# Substitutions in a minibinder for a Musa ALFIN-LIKE protein

The starting design is a 63-residue minibinder that lays two helices against its target, the PHD finger protein ALFIN-LIKE from Musa. Every structure and binding outcome here is a computational prediction, not a measurement.

Target: MDLNGRPITSWTIDMLFRDFLGRRAGLIKALTTDFIKFYEQCDPEKPYMCLYGYPNETWEVKEAPVVPHEFPEPSLGVNFAKDEMKLKDWIAHIAIHSDIWIYSYAFYIAARAGFDNETRYGKFDLIYESPPCCPSLKICASIYH

Starting design: MTKKEKKEKKIEILIEKIREIAKNMAKIIVKTKDKKTKREKLKKLDKLLDIAIDELEKVKKED

Folding the sequences together gives this model.
Amino acid sequence: MDLNGRPITSWTIDMLFRDFLGRRAGLIKALTTDFIKFYEQCDPEKPYMCLYGYPNETWEVKEAPVVPHEFPEPSLGVNFAKDEMKLKDWIAHIAIHSDIWIYSYAFYIAARAGFDNETRYGKFDLIYESPPCCPSLKICASIYH
Amino acid sequence: MTKKEKKEKKIEILIEKIREIAKNMAKIIVKTKDKKTKREKLKKLDKLLDIAIDELEKVKKED
């Protein structure tokens, strides 16, 4: 069983692209319009916590699973460096690692869904044309100067 | 180590390899600005991904 209780082989390119865009929209909200709420949840007194984006355009800060599983997970602990970096650098660091996570997730799913490499390559062009989280952070970082 | 345990370890290793290749492709997307260089690097990584997927499916069919 897969992400939505469906076999990975039943995924279409459109489903994967929509999943990617939704997760990206959630991450952008955390780093822009919801930034204050996100920042307050990055508690340095708590264990290693990661920022997740979801297909329904929401986000969550939560503890990563102890046991690795098949699907790529965020690897950056957003709560550990919060008070040790300049705010702009901290936000940029999160945006870069968040982009790496959602692209890793999309590439992994495309590979396991059985798309041929020509189809996967065409899909990567569609994902490539989507703006990364970093452009949204220029606006956010400008606000917090 | 049982035959089942050996098969499960092979599968775990291959899944981790596939995840690592996907992560490297993601790093290329995020960090590489030149469009031609990006496509060339992704093409190489995509071939490695196909090899790992084929190997995984072969191991899953083993008794």

On the binder's first helix, A22, M25, A26, I29 and V30 cover a largely hydrophobic target surface around I100, Y103 and F107, while R19 hydrogen-bonds to a target loop at H69 and E70. On the second helix, R39 forms a salt bridge with target D125, and D46 and D50 pair with target R120. Each round is compared with the reference, the best design so far.

Round 1. Is I29M predicted to leave binding intact? Result: Yes, and it improves it greatly. Methionine keeps isoleucine's contacts with target Y103 and F107 and adds I127 and Y128. Its longer, flexible chain probably bridges the two patches better, although binder K35 loses its salt bridge to target E129. This design becomes the reference.

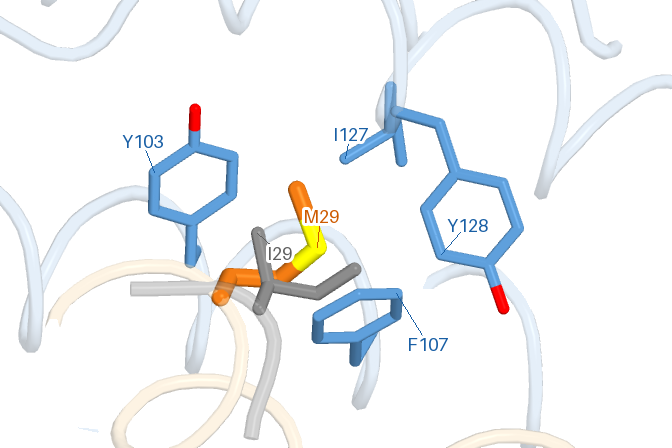
I29M beside target Y103, F107, I127 and Y128, with the old side chain gray, the new one orange and target residues blue. Dashes in these pictures mark polar contacts in a single prediction; only those that persist from model to model count as bonds in the text.

Round 2. Is R19Y/D46I tolerated without loss of predicted affinity? Result: No, much is lost. Tyrosine rests against target P72 but lacks arginine's hydrogen bonds to the loop backbone, and isoleucine trades the salt bridge with target R120 for contact with Y121. Either polar loss could be responsible.

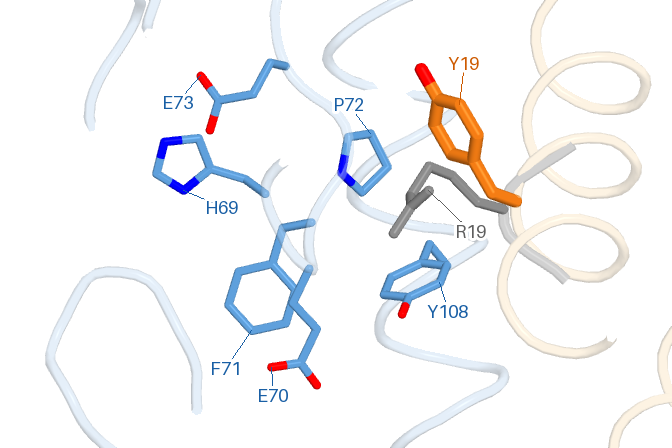
R19Y beside the target loop from H69 to E73, and Y108.

Round 3. Suppose we swap in K23R/M29V/L56P. Would modelled binding get an upgrade? Result: No, a severe downgrade. The binder cannot be placed reliably, so its new contacts are unknown. Valine may lack methionine's reach toward target I127 and Y128, and proline may disrupt the second helix where L56 met target R112.

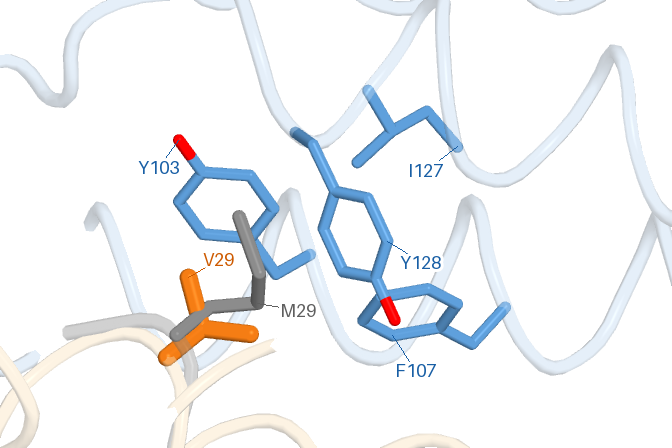
M29V laid onto the reference pose, near target Y103, F107, I127 and Y128.

Round 4. In the model, does A26M tighten or loosen the complex? Result: It loosens it considerably. Alanine sits against target I100, Y103 and S104. Methionine leaves S104 and reaches D99 and Y144, while the binder shifts and its I18 and R19 lose target Y108. The site seems too cramped for a long side chain.

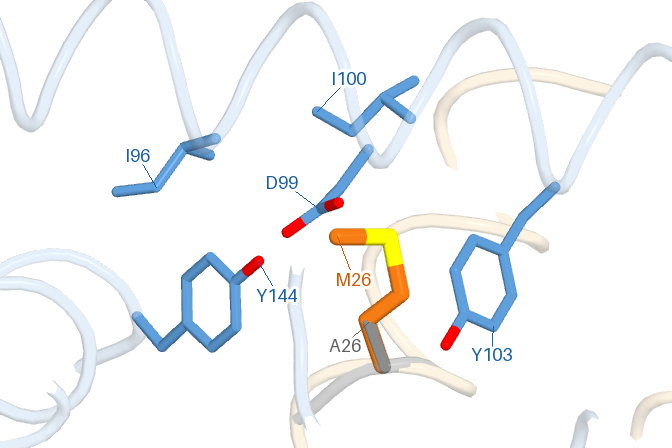
A26M near target D99, I100, Y103 and Y144, with the old binder laid onto the new pose.

Round 5. Does R19Q/A22L/I51E leave predicted binding intact? Result: No, it impairs it badly. No dependable pose emerges to explain why. Binder I51 had no steady target contact, whereas A22 lay against target F107 and Y108, so crowding by leucine is one possibility.

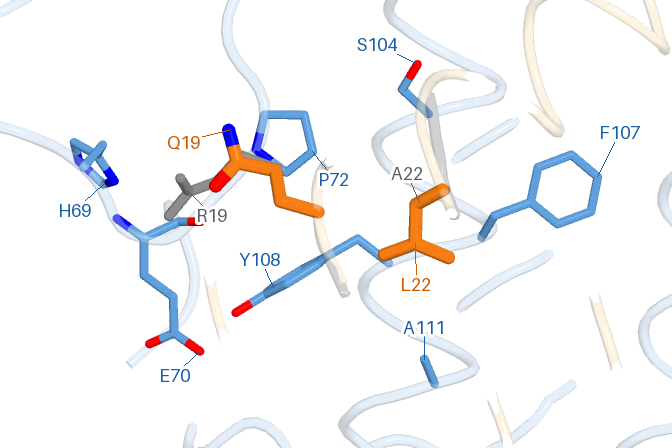
R19Q/A22L laid onto the reference pose, near target H69, E70, F107 and Y108.

Round 6. Is R19Q/K43A tolerated without loss of computed affinity? Result: Yes, and it even improves. Glutamine keeps the backbone hydrogen bonds to target H69 and E70 and lies against F71, P72 and Y108, suggesting that the loop needs hydrogen bonding more than positive charge. On the second helix, A43 grazes target Y121, where lysine had no steady partner. Neither substitution can take sole credit, and both enter the reference.

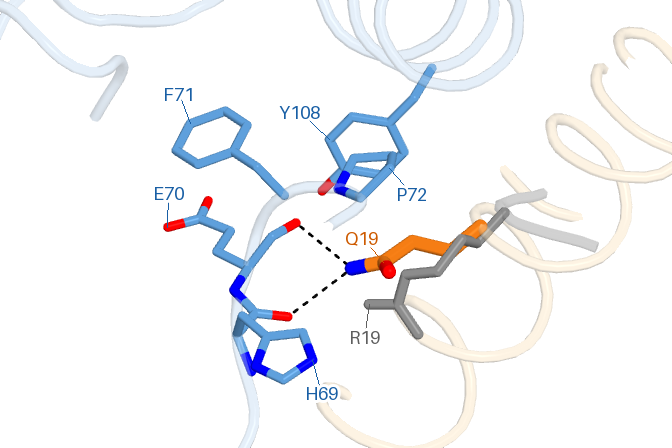
R19Q beside target H69, E70, F71, P72 and Y108.

Round 7. Would swapping in A26G/K58R be an upgrade for predicted binding? Result: No, a large downgrade. The binder moves, position 26 exchanges alanine's contacts for glancing ones with target Y48 and S75, and Q19 loses part of its hold on the loop. Binder position 58 has no steady contact either way, so suspicion falls on glycine, which removes a methyl group and makes helices more flexible.

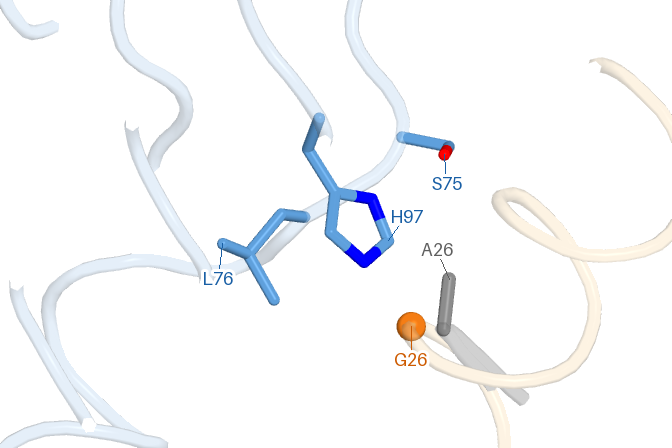
A26G near target S75, L76 and H97, with the old binder laid onto the new pose.

Round 8. Does A22L/K23I tighten or loosen the modelled complex? Result: It loosens it. L22 adds target P72 and a backbone hydrogen bond to S104, and I23 settles against I100, which lysine only brushed. But the binder shifts, separating its A26 from target Y103 and S104. The local gains apparently cost more elsewhere.

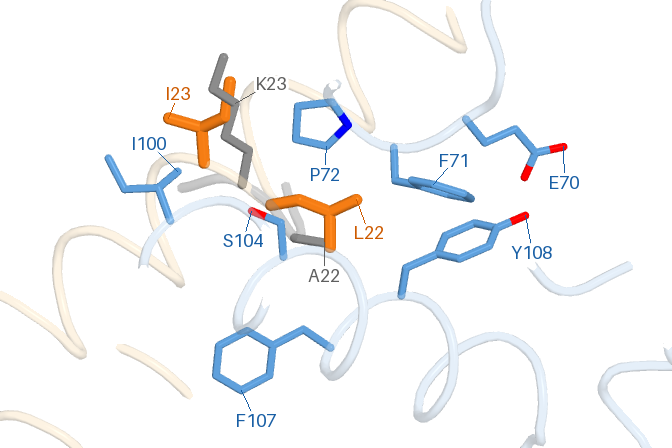
A22L/K23I beside target P72, I100, S104, F107 and Y108.

Round 9. Is A22L/D54K/K61A expected to leave binding intact? Result: No, it impairs it heavily. Leucine again reaches target P72, and the displaced binder loses the contacts of Q19 with target Y108 and A26 with S104. The two second-helix positions have no steady partners before or after, which points toward leucine without isolating it.

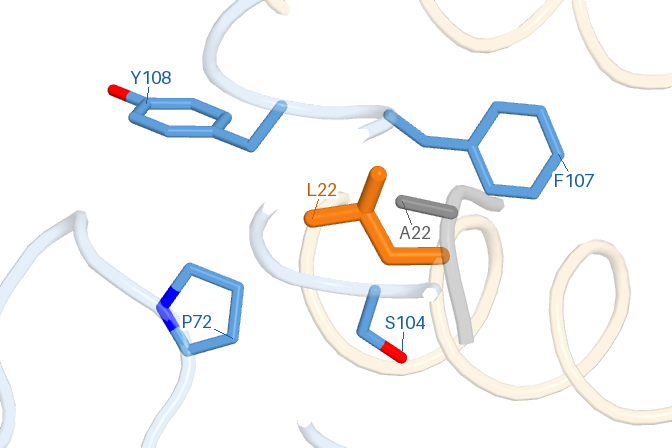
A22L beside target P72, S104, F107 and Y108.

Round 10. Is A26L/R39Q/I53V tolerated without loss of predicted affinity? Result: No, it falls sharply. L26 loses target I100 and S104, Q39 gives up the salt bridge to D125, and V53 adds Y108. In the shifted pose, binder Q19 bonds to target E73 instead of H69 and E70. Bulk at 26 and lost charge at 39 may both contribute.

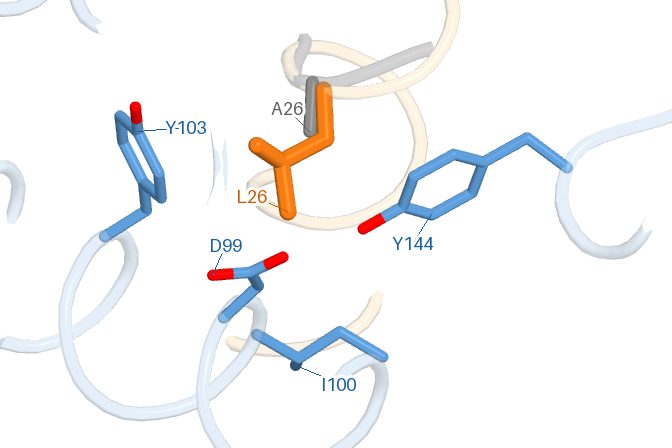
A26L near target D99, I100, Y103 and Y144, with the old binder laid onto the new pose.

Round 11. Suppose we make K23I alone. Is that an upgrade for modelled binding? Result: No, a downgrade. Lysine lightly touches target S75, I100 and S104, while isoleucine leans only on S104. A flexible polar side chain may suit these serines better, though the contacts offer no clear explanation.

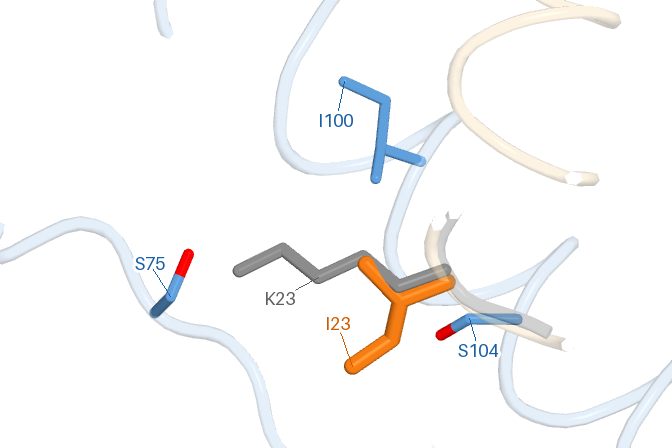
K23I beside target S75, I100 and S104.

Round 12. In the model, does R39S tighten or loosen the complex? Result: It loosens it greatly. Short, neutral serine cannot replace arginine's salt bridge to target D125, and the binder moves. That pairing probably anchors the second helix.

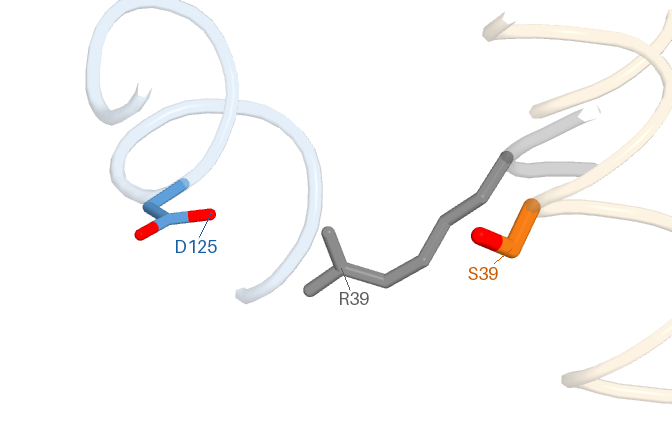
R39S beside target D125.

Round 13. Does A22L alone leave predicted binding intact? Result: No, it impairs it severely. Leucine gains target P72 as before, but the binder shifts, and its Q19, K27 and V30 lose target Y108, I100 and D99, respectively. This substitution is enough to do harm, probably by acting as a wedge where alanine allows close approach.

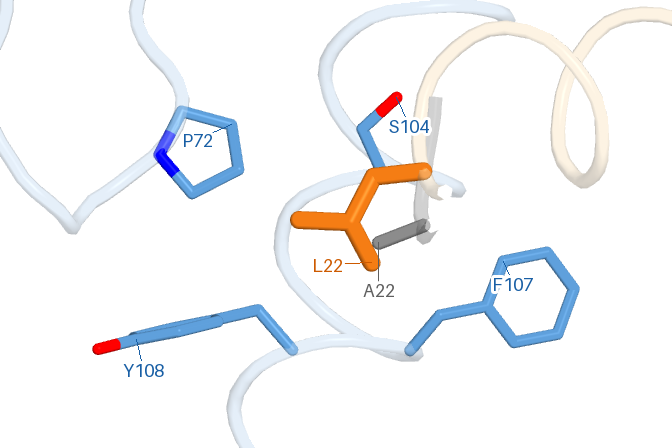
A22L among target P72, S104, F107 and Y108.

Round 14. Is Q19N/K31L/R39K tolerated without loss of computed affinity? Result: No, it declines. Asparagine, one carbon shorter than glutamine, loses the loop hydrogen bonds. K39 keeps the positive charge yet misses target D125, and L31 only skims I96 and I100. Reach and geometry seem to matter at 19 and 39, though their effects are not separated here.

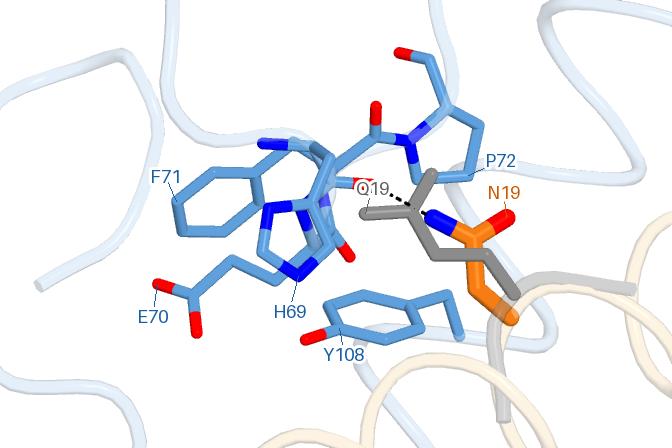
Q19N beside target H69, E70, F71, P72 and Y108.

Round 15. Suppose we swap in E12L/A26G/K31F. Would predicted binding get an upgrade? Result: Yes, an upgrade. Toward opposite ends of the first helix, L12 meets target P68, where glutamate had no steady contact, and F31 covers I96 and I100, where lysine only grazed I100. G26 retains faint contact with alanine's partners, and Q19 switches a hydrogen bond from target E70 to F71. The added hydrophobic contacts may explain the contrast with round 7, but no substitution is isolated. All three enter the reference.

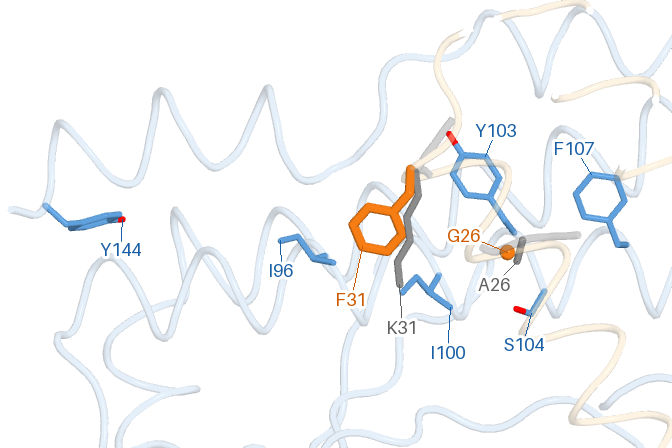
A26G/K31F beside target I96, I100, Y103 and S104.

Round 16. Does A22L/M29K tighten or loosen the modelled complex? Result: It loosens it drastically. The binder shifts, L22 trades target S104 for P72, and K29 leaves Y103, F107 and Y128 for target Y48. Placing a charge in methionine's hydrophobic site probably compounds the crowding at 22.

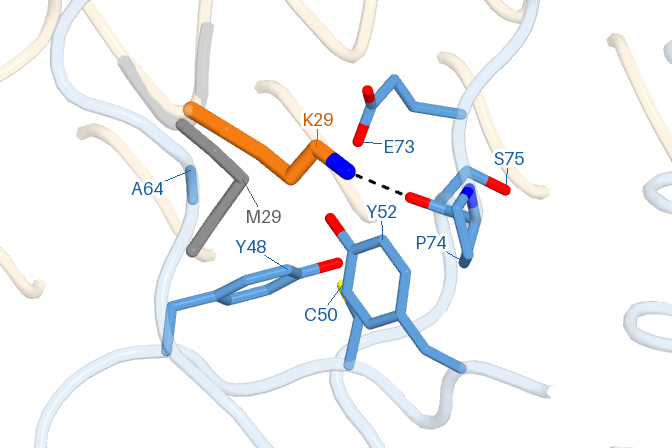
M29K near target Y48, C50 and Y52, with the old binder laid onto the new pose.

The best design comes from round 15 and carries E12L/R19Q/A26G/I29M/K31F/K43A. It is predicted to bind far better than the start, with a confidently modelled interface.

Final design: MTKKEKKEKKILILIEKIQEIAKNMGKIMVFTKDKKTKREKLAKLDKLLDIAIDELEKVKKED

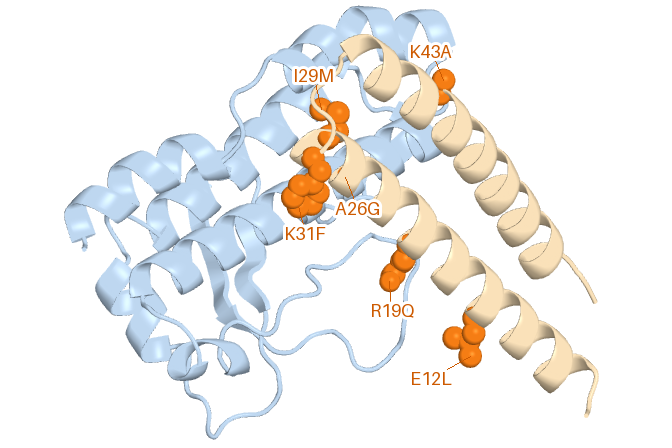
The final complex, with the target pale blue, the binder pale orange and side chains that differ from the start as orange spheres.

What, then, does this target want? On the binder's first helix, the predictions favor methionine at 29 against target Y103, F107 and Y128, a hydrogen-bonding side chain with glutamine's reach at 19, and small residues at 22 and 26. They prefer lysine to isoleucine at 23. Hydrophobic L12 and F31 are favored together with G26, the only setting in which that glycine succeeds.

On the second helix, they favor keeping arginine at 39 for target D125, and the best design retains the aspartates at 46 and 50 for target R120. They argue against bulk at 22 or 26, against shortening the side chain at 39 and, less directly, against asparagine or tyrosine at 19, charge at 29 and proline within a helix.